The target is a DUF551 domain-containing protein from Enterobacterales.

Target sequence: MEWIKCSERMPEDRSGVLLWDADLEEVISGHYSHKTQLFYHHGHLIENEITHWCMPPQPEFFKLVVASN

Starting minibinder: MSKEEVEEVLKGFEDIIKYLKENGMKDAEKAAKKLLELAKGMPEVGAGHLKAIKDKVKKLTPKEAADVLEEHVKDMEIAAQ

Co-folded model of the target and the binder:
Amino acid sequence: MEWIKCSERMPEDRSGVLLWDADLEEVISGHYSHKTQLFYHHGHLIENEITHWCMPPQPEFFKLVVASN
Amino acid sequence: MSKEEVEEVLKGFEDIIKYLKENGMKDAEKAAKKLLELAKGMPEVGAGHLKAIKDKVKKLTPKEAADVLEEHVKDMEIAAQ
Repeated sequence: MEWIKCSERMPEDRSGVLLWDADLEEVISGHYSHKTQLFYHHGHLIENEITHWCMPPQPEFFKLVVASN
Repeated sequence: MSKEEVEEVLKGFEDIIKYLKENGMKDAEKAAKKLLELAKGMPEVGAGHLKAIKDKVKKLTPKEAADVLEEHVKDMEIAAQ
């Protein structure tokens, strides 16, 4: 999993990505809008600082996370 | 949220709608009216969206304002689901 710094490159418009919330020190799912230049999680505006993003992990990793919940 | 905080959020959207109407920005006005109705049902979500919009909209062209406000509508609609 390669985290990308928002200072280097933003995600593609509204693409589903994992976000690093630097204020909470948490990973959160969401997307970036190039029109508003804001990050969103399930339609809620993210006001905290997002410093990194990455593409979601491979399906096997994702399935493991879902199953452990 | 207190009742006063909810009323402030709704007034914020109403003020935006008034500005857009007075400036003939019809597409943006339509989007802002949708935002107001969604905020009535989800005032905490609406508060976040309003904060991002209220000082920005006066700096935008009619097309930019419509694009920005329609984008916010998309996300408030997701939050309503």

Every structure here, and every gain, loss or lack of change in binding, is computed rather than measured.

## Mutant 1: V45R and D75T

Making the replacements V45R and D75T in the binder is predicted to impair binding severely. In the starting design, Val45 on helix 3 rests against the target's His44. Asp75 on helix 4 forms a salt bridge with target Arg14, hydrogen-bonds to His31 and lies against Tyr40 and Gly43.

The mutant cannot be placed reliably on the target. Threonine has no charge to offer Arg14, a plausible cost, but the bulky new arginine could also be responsible. The starting design remains the running best.

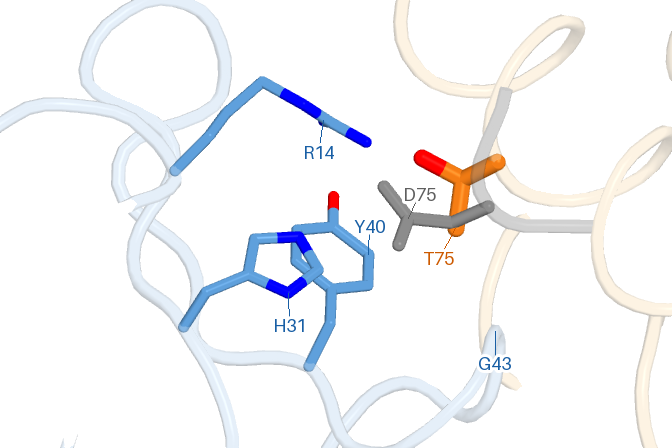
D75T beside target Arg14, His31, Tyr40 and Gly43, with the old side chain in gray, the new one in orange and target residues in blue. Each close-up shows one of several predicted models, with close polar atoms joined by dashes; some don't hold up in repeat predictions, and the text doesn't count them.

## Mutant 2: D67W and A79T

For D67W with A79T, the predicted effect is strongly negative. Both sit on the binder's helix 4, where Asp67 only grazes target Lys35 and Ala79 fits against target Gly43. Glycine has no side chain, so the alanine lies close to the target's backbone, perhaps too close for a branched threonine. With no dependable model of the complex, trouble from the large tryptophan is just as possible.

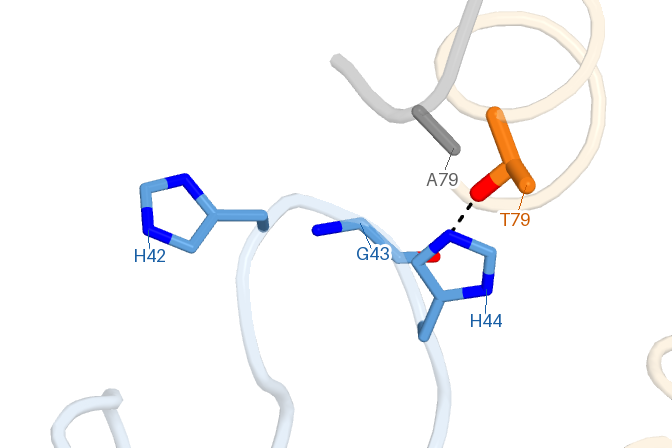
A79T with target His42, Gly43 and His44.

## Mutant 3: V68H and A79Q

A binder carrying V68H and A79Q is much less likely to bind, by the model. Its original Val68 brushes target Lys35 and Thr36, while Ala79 meets target Gly43. Both replacements put a larger, polar side chain where a small, nonpolar one sits. Crowding is a reasonable guess, though the mutant's position is too uncertain to confirm it.

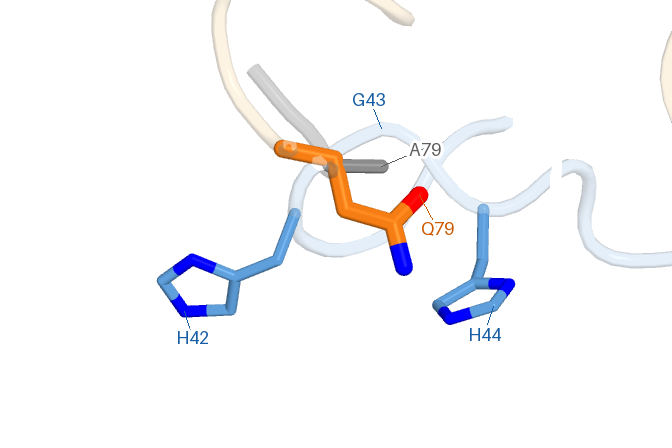
A79Q next to the target's His42, Gly43 and His44.

## Mutant 4: E71N and H72L

Together, E71N and H72L are expected to reduce affinity sharply. Binder Glu71 pairs with the charge of target Arg14, hydrogen-bonds to Ser33 and lies along Lys35 and Thr36, although it is also near the negative Asp13. Next to it on helix 4, His72 leans on target Tyr40.

No convincing complex emerges. Asparagine lacks glutamate's reach and charge, and leucine offers the tyrosine no ring, so either loss might matter.

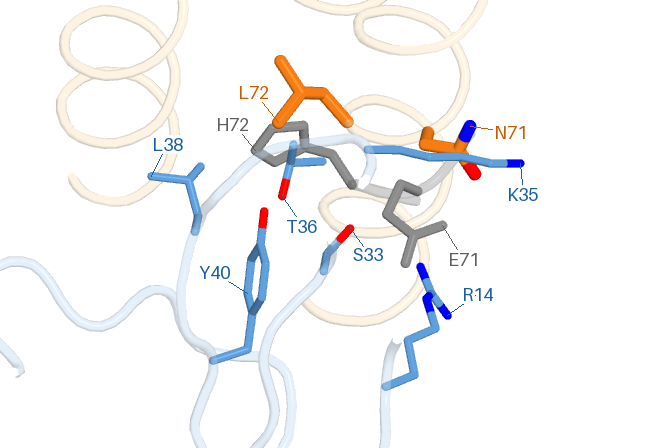
E71N and H72L among target Arg14, Ser33, Lys35, Thr36, Leu38 and Tyr40.

## Mutant 5: H49V and I78K

The pair H49V and I78K has a strongly negative predicted effect. His49, on the binder's helix 3, touches target Tyr40 and hydrogen-bonds to the backbone of Gly43. Ile78, on helix 4, covers target His42 and Gly43. A valine side chain cannot make that hydrogen bond, and lysine brings a charge to a packing site. Either could explain why the mutant finds no clear binding position.

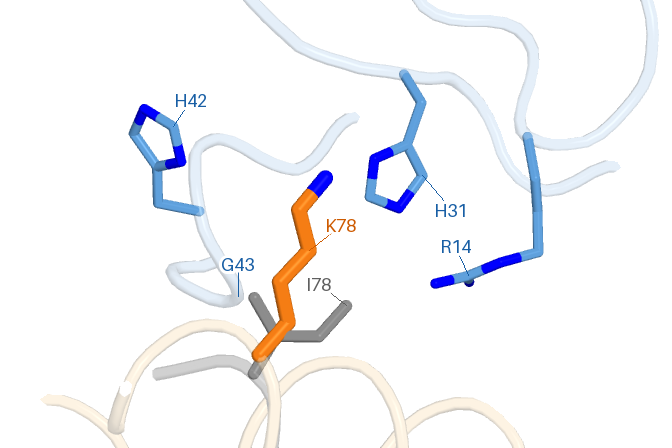
I78K laid onto the earlier design's pose, with target Arg14, His31, His42 and Gly43.

## Mutant 6: H72F and I78H

Combining H72F with I78H is predicted to impair binding greatly. Phenylalanine keeps a ring where binder His72 meets target Tyr40, but gives up histidine's polar nitrogens. At binder position 78, a polar ring replaces the hydrocarbon lying on target His42 and Gly43. The modelled complex is too unreliable to show which change is harder to accommodate.

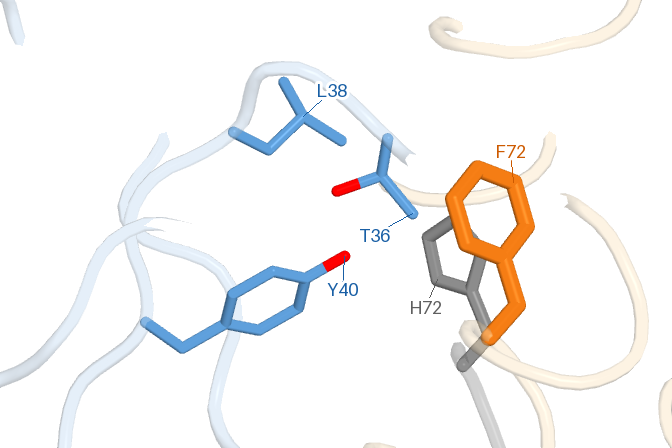
H72F near target Thr36, Leu38 and Tyr40.

## Mutant 7: K56N and D75M

K56N plus D75M is expected to reduce affinity. Lys56 on the binder's helix 3 hydrogen-bonds to the backbone of target Thr36, whereas the shorter Asn56 makes no lasting contact. Met75 lies against target His31, Tyr40 and Gly43, but loses the salt bridge to Arg14 and the hydrogen bond to His31. Binder His72 picks up a contact with target Thr36, yet packing apparently does not make up for the missing polar interactions.

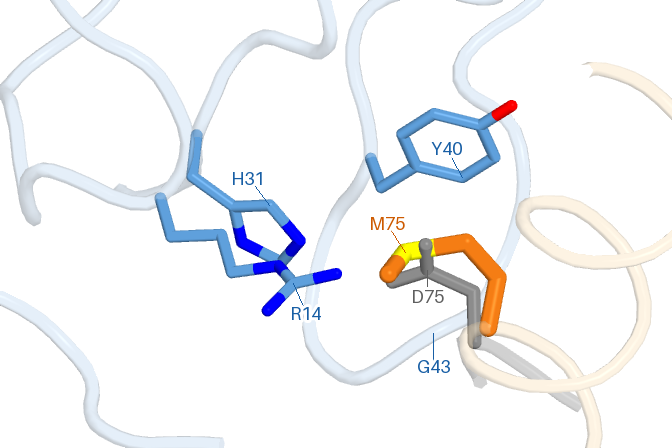
D75M with target Arg14, His31, Tyr40 and Gly43.

## Mutant 8: V45N and D75N

With V45N and D75N, the design is less likely to bind, by the model. Asn75 has nearly the shape of aspartate and keeps the contacts with target His31, Tyr40 and Gly43, dropping only the salt bridge to Arg14.

That points to charge, but helix 3 changes too. Asn45 hydrogen-bonds to target Glu47 instead of touching His44, and binder Lys51 loses its salt bridge to that glutamate. Binder His49 leaves target Tyr40 and shifts its hydrogen bond from the backbone of Gly43 to that of Leu45. The cost could come from either helix.

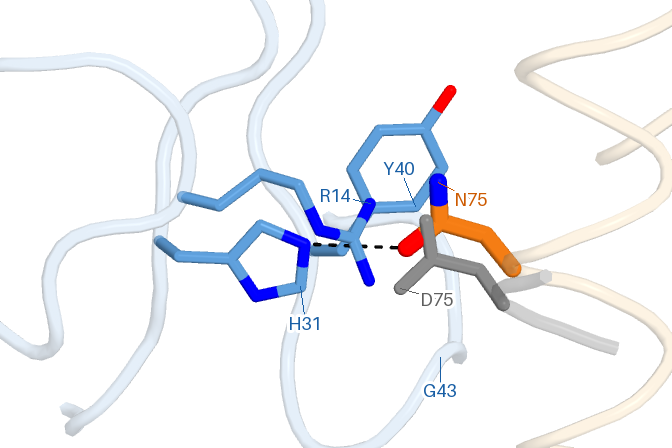
D75N facing target Arg14, His31, Tyr40 and Gly43.

## Mutant 9: K56R and D75I

The predicted effect of K56R and D75I is negative. Arg56 preserves the hydrogen bond to the backbone of target Thr36, so suspicion falls mainly on Ile75, which still touches target Tyr40 and Gly43 but bonds to neither Arg14 nor His31. Binder Glu71 also loses its salt bridge to Arg14, and Ile78 slips off target Gly43. Leaving the target's arginine without an acidic partner on the binder looks costly.

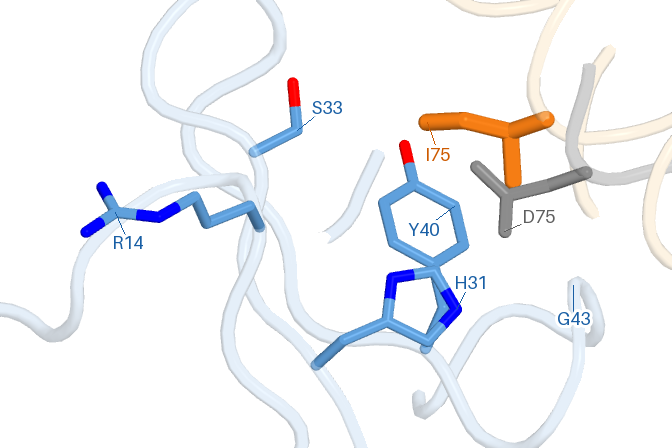
D75I among target Arg14, His31, Ser33, Tyr40 and Gly43.

## Mutant 10: A52V and H72F

Pairing A52V with H72F is expected to reduce affinity greatly. Ala52 on the binder's helix 3 only skims target Leu38 and Leu45, and His72 rests on target Tyr40. The mutant has no trustworthy bound arrangement. H72F also appears in mutant 6, which hints that phenylalanine is a poor substitute here, although a second replacement clouds each case.

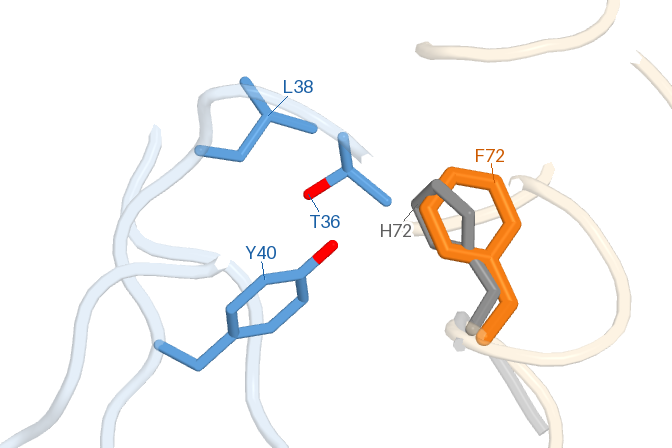
H72F alongside the target's Thr36, Leu38 and Tyr40.

## Mutant 11: G48A and D75E

G48A and D75E together are predicted to improve binding. Gly48 on the binder's helix 3 hardly reaches target Leu45 and Glu47, while Ala48 settles against both. Glu75 keeps the salt bridge to target Arg14, the hydrogen bond to His31 and the contacts with Tyr40 and Gly43. Elsewhere, binder His72 gains a contact with target Thr36, and binder Val45 leaves target His44.

Alanine may fill a small gap and steady the helix, and glutamate may deliver the same charge with a more comfortable reach. Their shares cannot be separated, and both carry forward in the new running best.

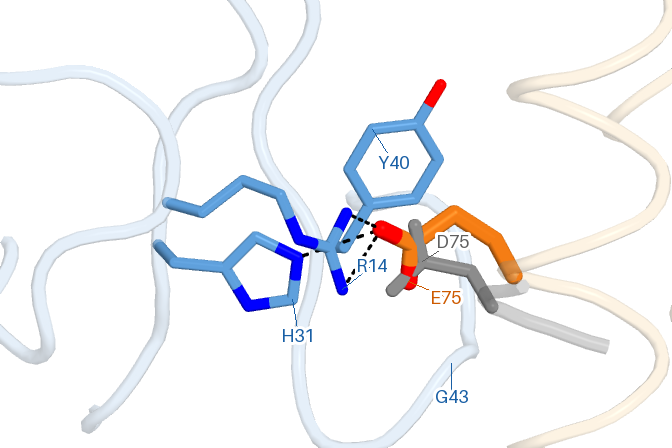
D75E with target Arg14, His31, Tyr40 and Gly43.

## Mutant 12: I16L and I78L

Adding I16L and I78L leaves predicted binding essentially unchanged. Position 16, on the binder's helix 1, has no consistent contact with the target in either form. Leu78 covers target His42 and Gly43 just as isoleucine does, suggesting that this site accepts a differently branched hydrocarbon of the same size. Neither replacement is kept.

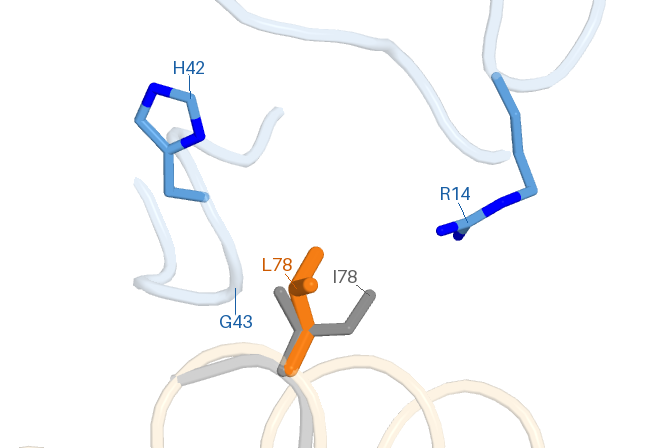
I78L beside target Arg14, His42 and Gly43.

## Mutant 13: E75G and A79L

E75G with A79L makes the design far less likely to bind, by the model. Glycine removes the side chain that engages target Arg14, His31 and Tyr40, and tends to loosen helices. Leucine adds bulk where binder Ala79 nestles against target Gly43 and His44 in the running best. Both are plausible causes, but there is no well-defined complex in which to check them.

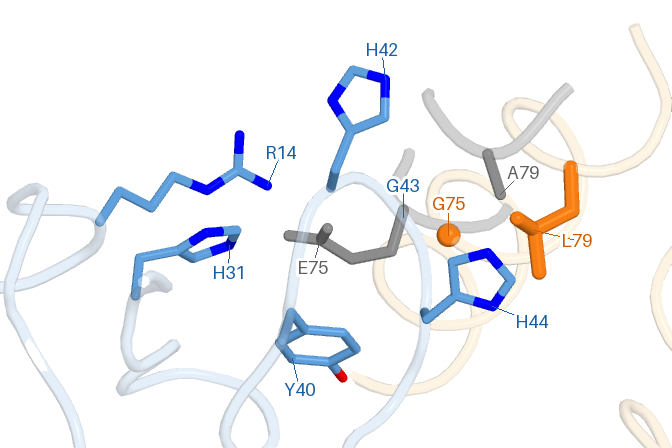
E75G and A79L with target Arg14, His31, Tyr40, His42, Gly43 and His44.

## Mutant 14: E71M and I78N

The replacements E71M and I78N are predicted to impair binding severely. Methionine is about as long as binder Glu71, but cannot form its salt bridge to target Arg14 and is a poor hydrogen-bond partner for Ser33. Asparagine offers target His42 and Gly43 less nonpolar surface than Ile78 does. This reasoning rests on the old contacts, since the mutant's placement is uncertain.

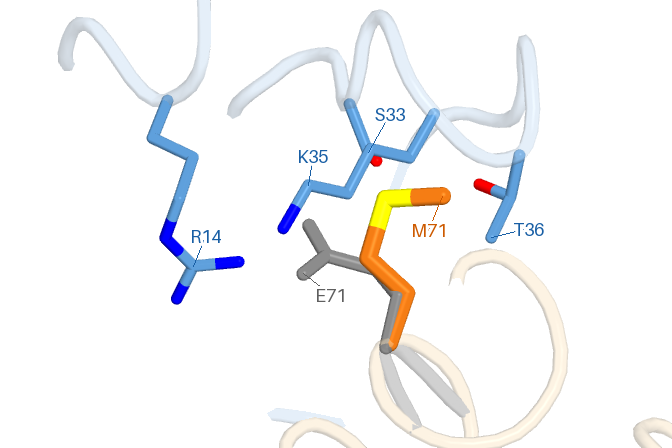
E71M laid onto the earlier design's pose, with target Arg14, Ser33, Lys35 and Thr36.

## Mutant 15: K74E and E75N

For K74E and E75N, the predicted effect is strongly negative. Binder Lys74 sits against target Arg14 despite their like charges, and Glu74 turns that encounter into a salt bridge. Asn75, however, loses the salt bridge to Arg14 and the hydrogen bond to His31, keeping only its packing with target Tyr40 and Gly43. In effect the acid moves one step along the helix, and it seems unable to do the same job from there.

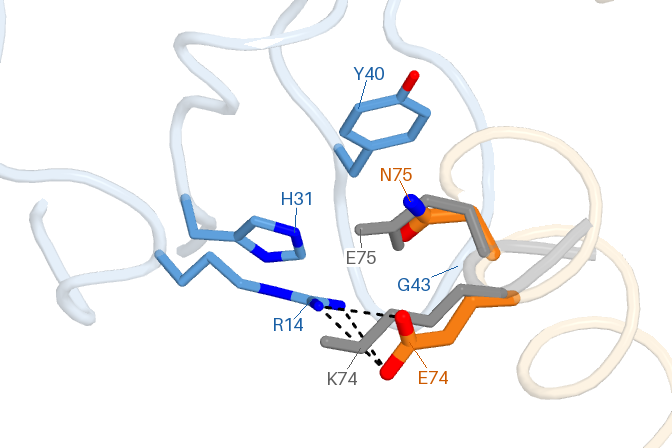
K74E and E75N near target Arg14, His31, Tyr40 and Gly43.

## Mutant 16: G46A and D67E

G46A combined with D67E is expected to enhance affinity. Their direct contacts do not explain why: binder position 46 has no persistent contact before or after, and Glu67 merely grazes target Lys35, as aspartate does.

Relative to the running best, binder Lys56 gains a hydrogen bond to the backbone of target Thr36, one also seen in the starting design. Alanine and glutamate favor helices more than the residues they replace, so a steadier scaffold is a possible reason. This mutant becomes the running best.

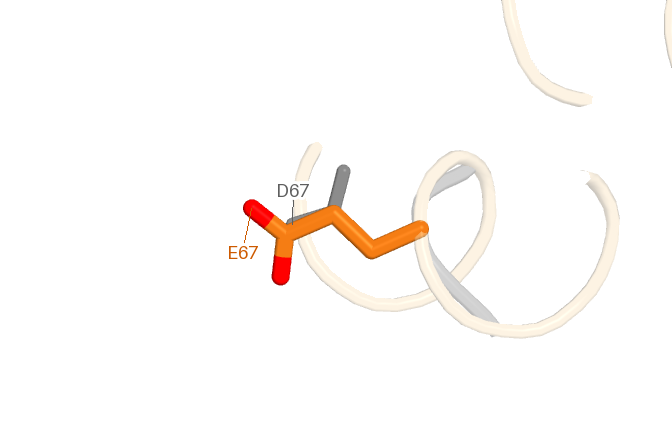
D67E, with no target residue close enough to be drawn.

## Mutant 17: A52F and I78T

Introducing A52F and I78T is expected to reduce affinity sharply. Phe52 presses on target Leu38 and Leu45, which alanine only skims, and Thr78 still meets target His42 and Gly43. However, binder His49 loses its hydrogen bond to the Gly43 backbone. The large ring may nudge helix 3 out of position, or the smaller, polar threonine may cover its site less well.

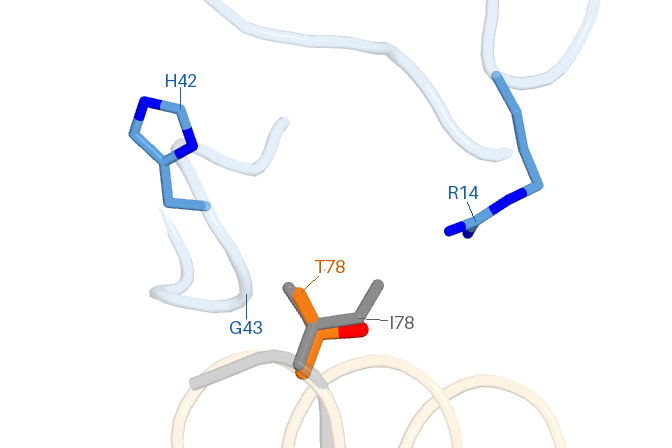
I78T with target Arg14, His42 and Gly43.

## The final design

Mutant 16 is the overall best. It carries G46A, G48A, D67E and D75E, has a confidently modelled interface, and is predicted to bind far better than the starting design.

Final sequence: MSKEEVEEVLKGFEDIIKYLKENGMKDAEKAAKKLLELAKGMPEVAAAHLKAIKDKVKKLTPKEAAEVLEEHVKEMEIAAQ

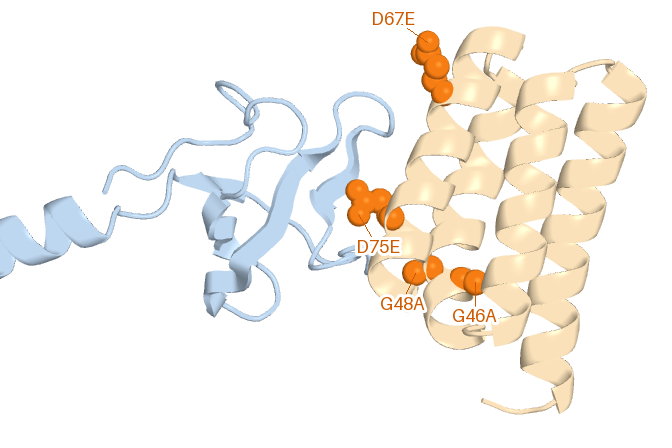
The whole final complex, with the target in pale blue, the binder in pale orange and the side chains that differ from the start as orange spheres.

## What this target wants from a binder

The predictions favor acidic side chains on helix 4 facing target Arg14. Binder Glu75 pairs with that arginine and hydrogen-bonds to target His31, while Glu71 links it with target Ser33. Every mutant that removes either charge fares worse, even with an acid added at position 74. Because replacements always come in pairs, these preferences are inferred from patterns, and the clearest is at position 75.

Against the target's His42 and Gly43, the predictions favor isoleucine or leucine at binder position 78 and a small alanine at 79. They also favor keeping binder His72 over leucine or phenylalanine. On helix 3, the preferred arrangement has His49 and Lys56 hydrogen-bonding to the target backbone at Gly43 and Thr36, with Lys51 forming a salt bridge to target Glu47 and Ala48 resting against it. Helix-friendly residues at binder positions 46 and 67 may help indirectly.

The changes to avoid in the binder, by the same predictions, are neutral residues at 71 or 75, polar or charged ones at 78, and side chains larger than alanine at 52 or 79.